The binder covered a largely helical surface of a bacterial cytidyltransferase-like domain-containing protein, where a nonpolar patch lay among charged side chains.

Target sequence: MIVYTVGTFDLLHVGHLALLNHCKSLGDVLAVGVASDEVVNLYKPNVPVVPLEQRVEMLQALSCVDIVRPYHELEYVSGCIAVDVDIFVIGEDWGTQAHNLDVDAYLREMGKEIAQVRYNPRTSSTRIKQMVLAQSQAHRKPELMVS

Starting binder, an 80-residue minibinder: SGKALRRMARDLYEAIEEFRRTGSEKALREFIRKYGLTEEDYRQLLSIARLSDLTPEQAVRAFMFYFKMYHPKLYEALAQ

Binder L54, Q58, R61 and F65 lay over a patch formed by target V77, I81, A82, A105 and Y106. Around it, binder R43, D53 and K68 formed salt bridges with target E73, R69 and E109, respectively. All structures and binding outcomes here were computational estimates, and none was measured. Each variant was compared with the parent sequence, meaning the best design up to that point.

Computed against the parent sequence, I48Q/D53V/A62N was strongly negative for binding. Binder I48 had grazed target S78, and A62 had grazed S78 and I81. Valine could not maintain the salt bridge from loop residue D53 to target R69, but no reliable pose emerged, and the three effects could not be separated.

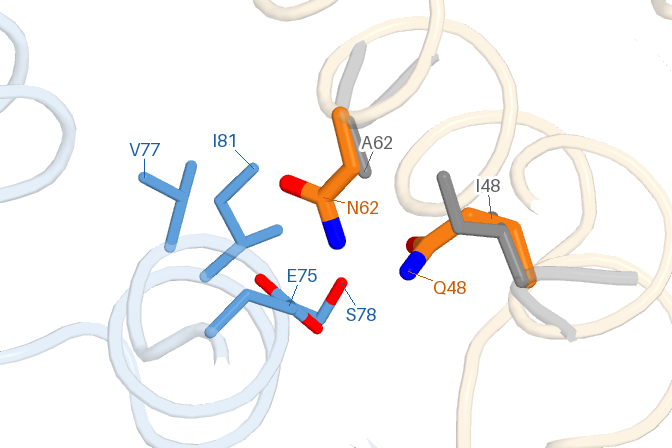
Binder A62N and I48Q, overlaid on the parent pose near target S78 and I81, with old side chains gray, new ones orange and target residues blue. The close-ups each come from a single predicted structure, whose polar contacts are dashed; the description keeps to bonds found in a majority of the models.

Variant R61E/K68R/Y70F had a much lower predicted affinity than the parent sequence. These helix 4 positions had contacted target I81, E109 and D102, respectively. Phenylalanine lacked the hydroxyl for Y70's hydrogen bond to D102, and glutamate added negative charge facing an acidic surface. Either could have contributed, though the model gave no dependable placement.

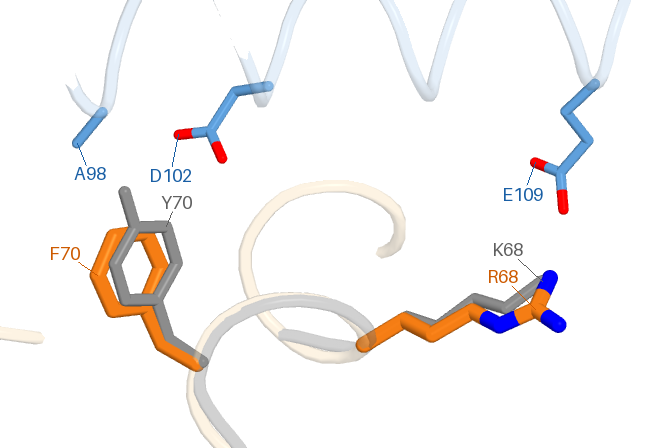
Y70F and K68R, overlaid on the parent pose near target D102 and E109.

The binder was altered by Q58E, R61Q and Y70K. Its predicted grip loosened greatly, leaving the docking uncertain. Binder Q58 had rested against target I81 and hydrogen-bonded to its backbone, a donor role that charged glutamate could not fill. R61's contact with I81 and Y70's with target D102 were also at stake.

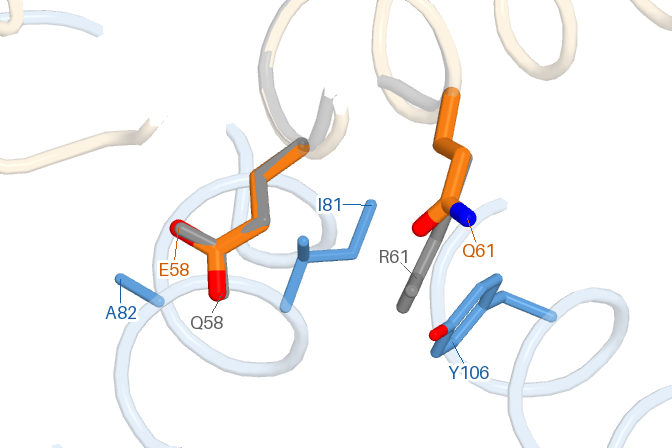
Q58E and R61Q, overlaid on the parent pose near target I81, A82 and Y106.

The F65K variant was predicted to engage the target far less strongly than the parent sequence did. The helix 4 phenylalanine had nestled against target V77, A105 and Y106. With lysine there was no credible pose, probably because a charged, flexible chain was a poor replacement for a ring on this nonpolar patch.

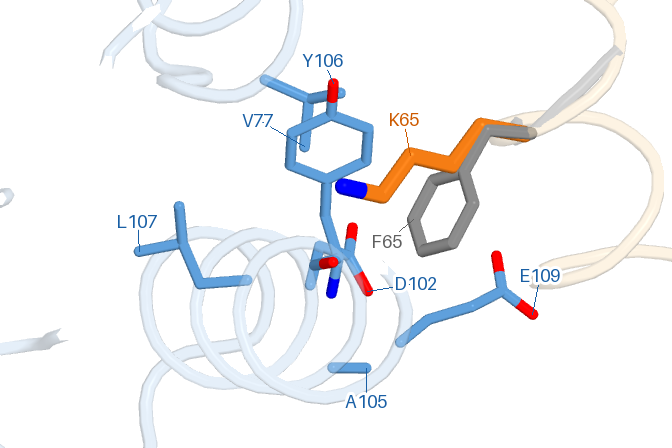
F65K, overlaid on the parent pose near target V77, A105 and Y106.

For R43K/K68R/M69K, the computed effect on binding was heavily negative, and the binder's position became unclear. Binder R43 and K68 had paired with target E73 and E109, while M69 had touched target A105. Both salt-bridging positions kept their charge, so altered reach or the new lysine at 69 may have been responsible.

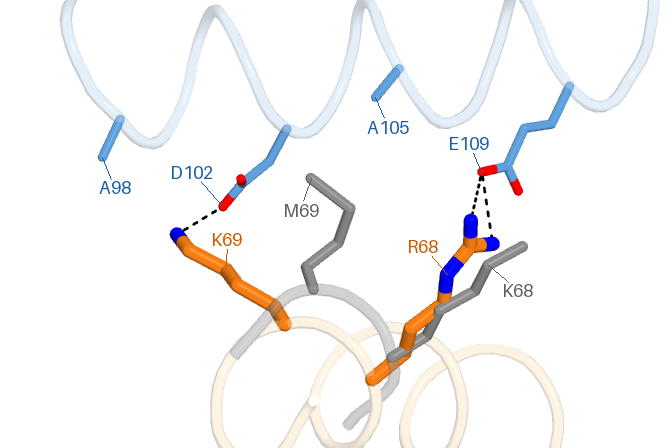
M69K and K68R near target D102, A105 and E109.

With L12A, predicted affinity fell far below that of the parent sequence. Binder L12, in helix 1, had made no consistent target contact, yet the variant could not be placed reliably. The smaller side chain may have weakened the binder's own helical packing.

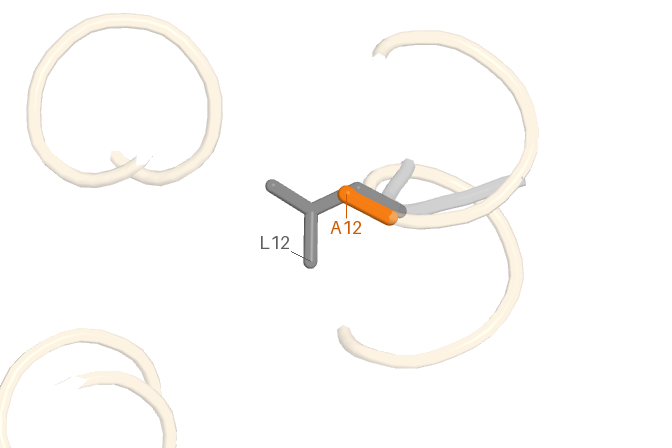
L12A, overlaid on the parent pose, with no target residue close enough to show.

Substitution R33E loosened the binder's modelled grip considerably. Neither arginine nor glutamate at this helix 2 position touched the target consistently, so the contacts did not explain the loss.

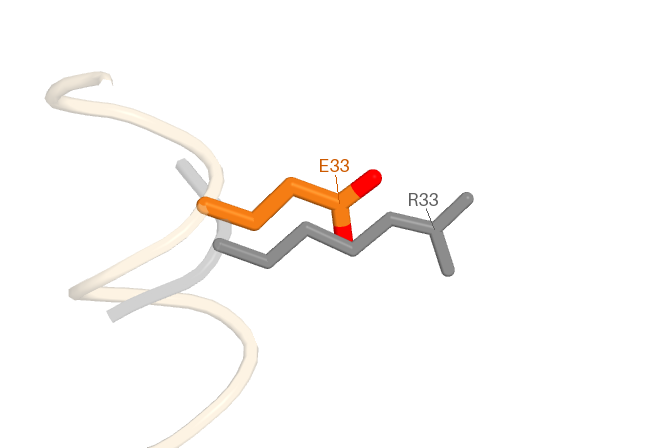
R33E, with no target residue close enough to show.

The I48V/D53N/L54M variant was expected to bind far more weakly than the parent sequence, and no trustworthy pose was found. Binder I48 had only brushed target S78. In the following loop, asparagine removed the charge that paired with target R69, while methionine replaced a branched leucine seated on target I81 and A82. Both loop changes were plausible causes.

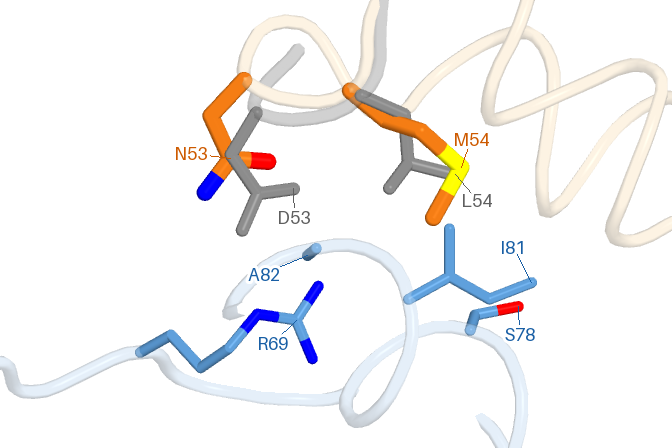
D53N and L54M, overlaid on the parent pose near target R69, I81 and A82.

Computed against the parent sequence, Y70H was positive for binding and was carried forward. Histidine kept the hydrogen bond to target D102 but gave up tyrosine's packing against it. Binder M69 now leaned on D102, while Q58 lost its hydrogen bond to the target I81 backbone. The smaller ring may have let helix 4 settle differently.

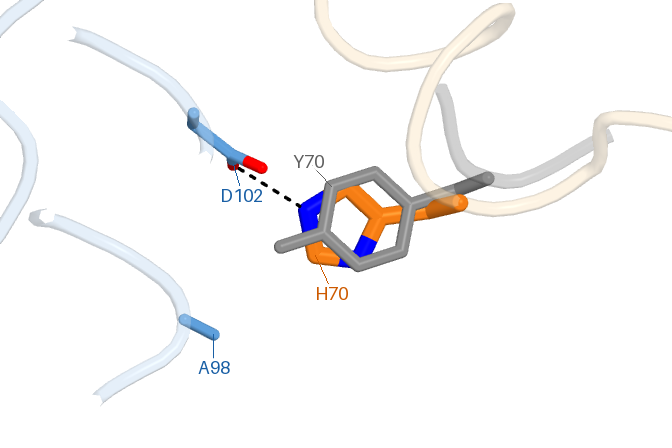
Y70H near target A98 and D102.

Variant M69L had a much lower predicted affinity than the parent sequence. Leucine touched target D102 and A105 just as methionine had, so the contact partners offered no explanation. Its shorter, branched shape may have fitted less well.

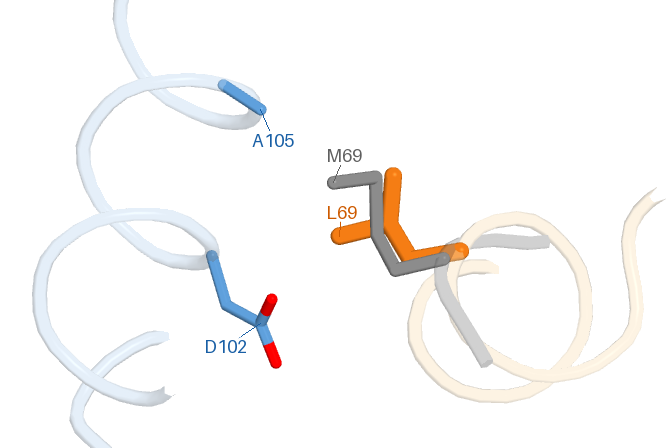
M69L near target D102 and A105.

The binder was altered by Q58A, R61Q and A62K. Its computed grip weakened sharply, and no pose was convincing. In the parent, binder Q58 and R61 had lain against target I81, R61 had also hydrogen-bonded to target Y106, and A62 had sat against target S78. Lost packing at 58 or crowding by lysine at 62 could have accounted for this.

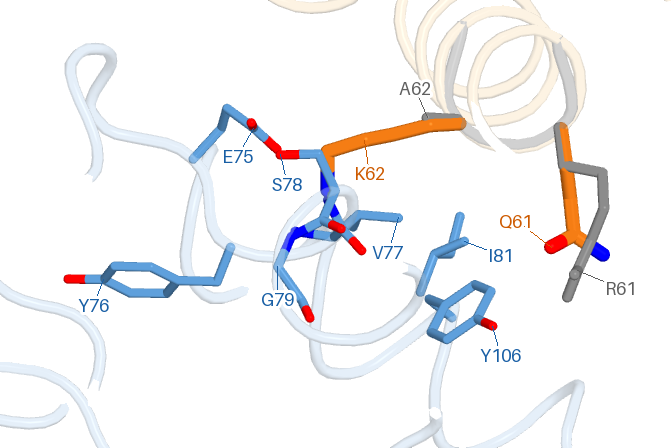
R61Q and A62K, overlaid on the parent pose near target S78, I81 and Y106.

The L51R/D53E/H70W variant was predicted to hold the target much less firmly than the parent sequence did. Binder L51 had skimmed target R69 and S78, so arginine risked repulsion from R69. Glutamate lengthened the salt-bridging side chain at 53, and tryptophan added bulk where H70 had hydrogen-bonded to target D102. With the pose unresolved, these remained conjectures.

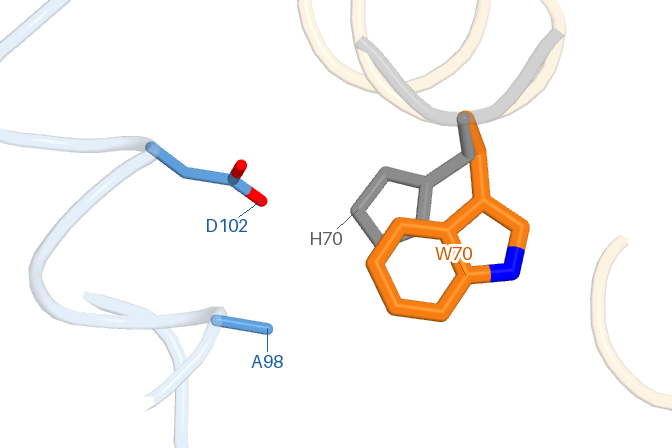
H70W, overlaid on the parent pose near target A98 and D102.

For M69R, the computed effect on binding was positive, and this variant became the parent sequence. The new binder arginine kept methionine's packing against target D102 and A105 and added a salt bridge to D102. A long, unbranched stem with a positive tip apparently suited this border between nonpolar and acidic surface. The earlier lysine here had come with other substitutions and was not a clean comparison.

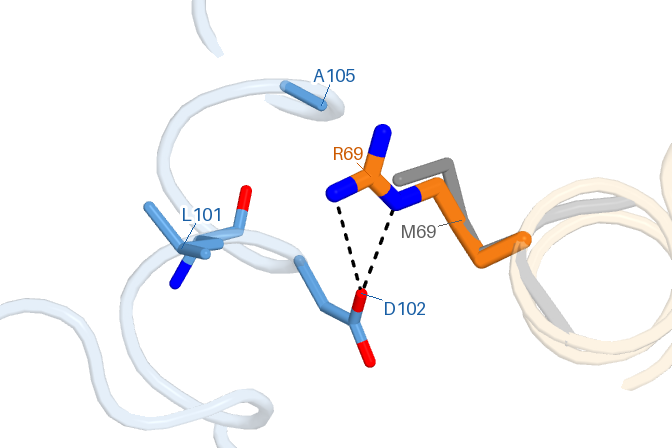
Binder M69R near target L101, D102 and A105.

With L54V, R61K and K68F, predicted affinity dropped far below the parent's, and the binding mode was uncertain. Binder L54 and R61 had both covered target I81, with L54 also reaching A82. Valine offered less reach, and phenylalanine could not replace K68's salt bridge to target E109, but no single cause was isolated.

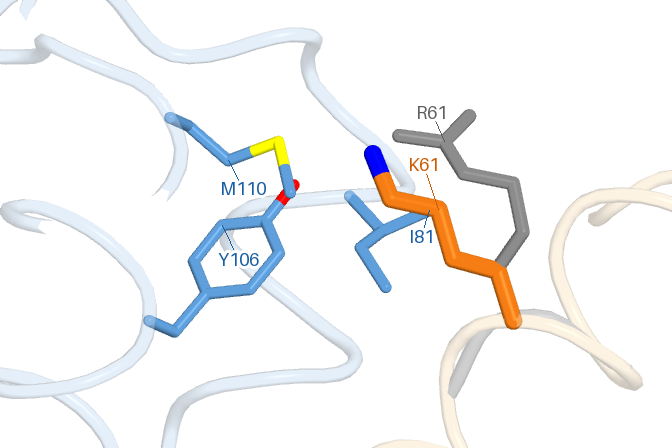
R61K, overlaid on the parent pose near target I81, Y106 and M110.

Substitution R43M loosened the binder's predicted grip. The helix 3 arginine had formed a salt bridge with target E73, whereas methionine made no lasting target contact. Binder A62 also lost its packing against target S78. Length without charge seemed insufficient here.

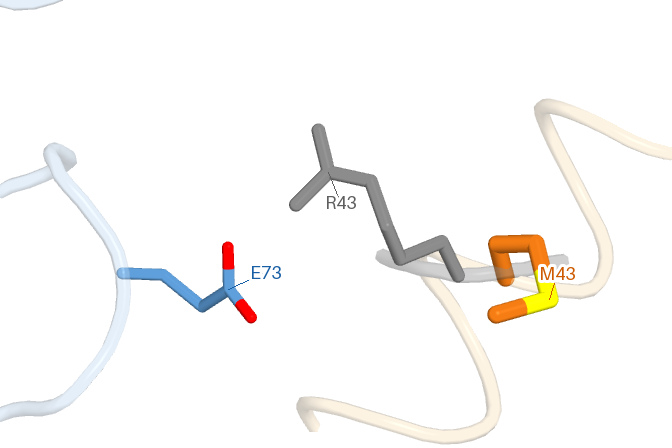
R43M near target E73.

The K68A variant was predicted to engage the target far less strongly than the parent sequence did, with no well-defined pose. Alanine had neither the charge nor the reach for the salt bridge to target E109, suggesting that this pair helped anchor helix 4.

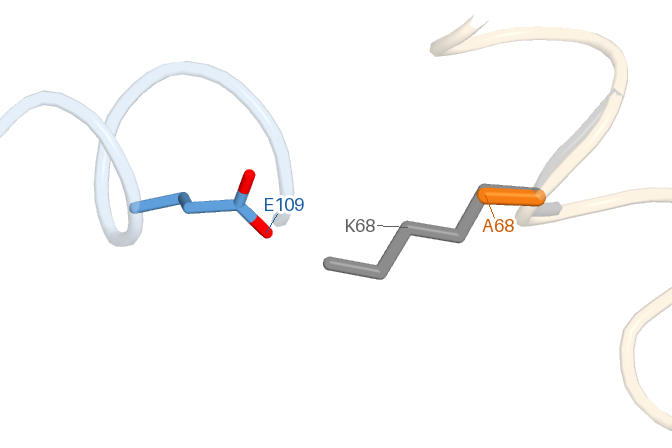
K68A, overlaid on the parent pose near target E109.

Computed against the parent sequence, R33E/L51Q/R61Q was positive for binding, and all three substitutions were kept. Where binder L51 had made only glancing contact, glutamine hydrogen-bonded to target R69 and S78. Binder Q61 preserved the packing against target I81, and E33 stayed clear of the target. The new hydrogen bonds were a plausible source of the gain, especially as R33E alone had fared much worse in an earlier parent, but L51Q was never tested separately.

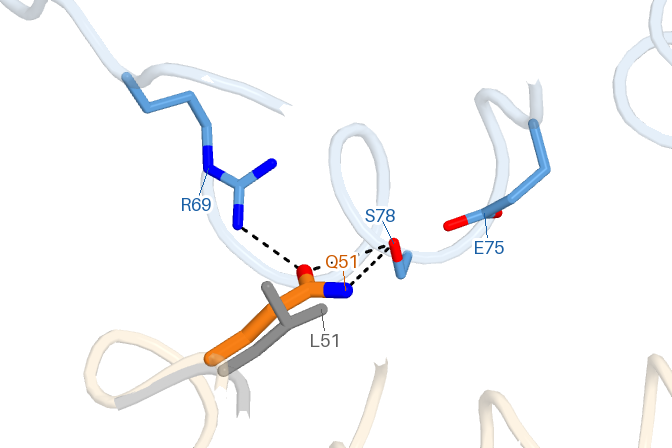
L51Q near target R69, E75 and S78.

Variant E30R/Q44R/H70Y had a higher predicted affinity than the parent sequence and was retained. Binder R30, like the glutamate before it, made no regular target contact. Binder Q44 had only brushed target E73 and E75, whereas R44 lay against E75. H70 had by then almost lost touch with target D102, and tyrosine restored both hydrogen bond and packing. Binder Q61 also gained a hydrogen bond to target Y106. Added positive charge may have suited the acidic surface, but the gain could not be assigned to one substitution.

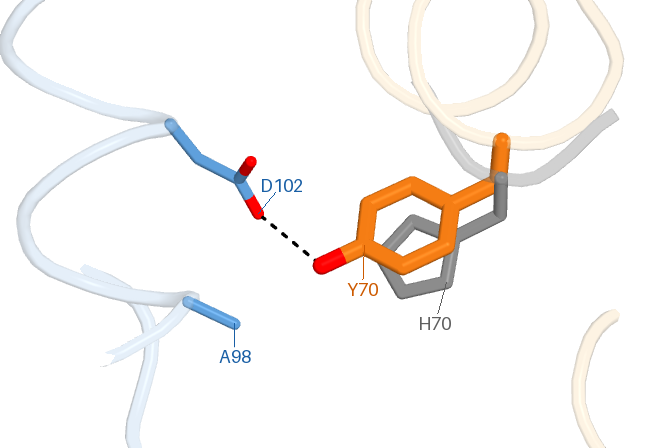
H70Y near target A98 and D102.

This variant was the best overall, with a confidently modelled interface and far stronger predicted binding than the starting binder. It carried E30R, R33E, Q44R, L51Q, R61Q and M69R, with position 70 back at tyrosine.

Final binder: SGKALRRMARDLYEAIEEFRRTGSEKALRRFIEKYGLTEEDYRRLLSIARQSDLTPEQAVQAFMFYFKRYHPKLYEALAQ

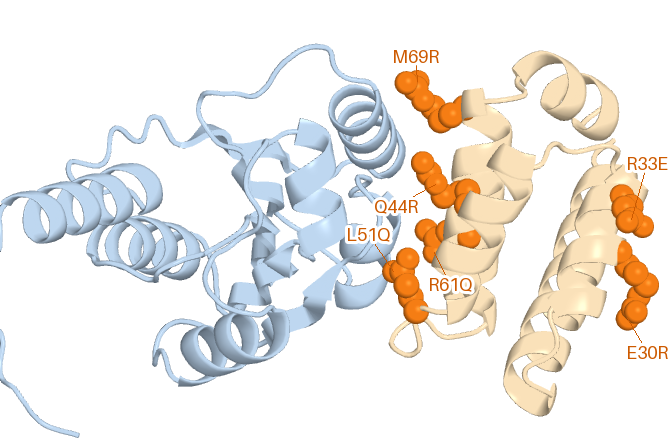
The final complex, with the target pale blue, the binder pale orange and side chains differing from the start shown as orange spheres.

The predictions favored a nonpolar center bordered by matched charges. At the center, binder F65 covered target V77, A105 and Y106, L54 covered I81 and A82, and a small A62 fitted against S78. At the border, single substitutions supported long, positive side chains at binder 43, 68 and 69, facing target E73, E109 and D102, respectively. With less direct evidence, the models favored D53 and Q51 toward target R69, Q58 and Q61 alongside I81, R44 against E75, and a hydrogen-bonding tyrosine or histidine at 70 toward D102. They argued against lysine at 65, leucine at 69, removing the charge at 43 or 68, and shrinking L12, even though it lay away from the interface.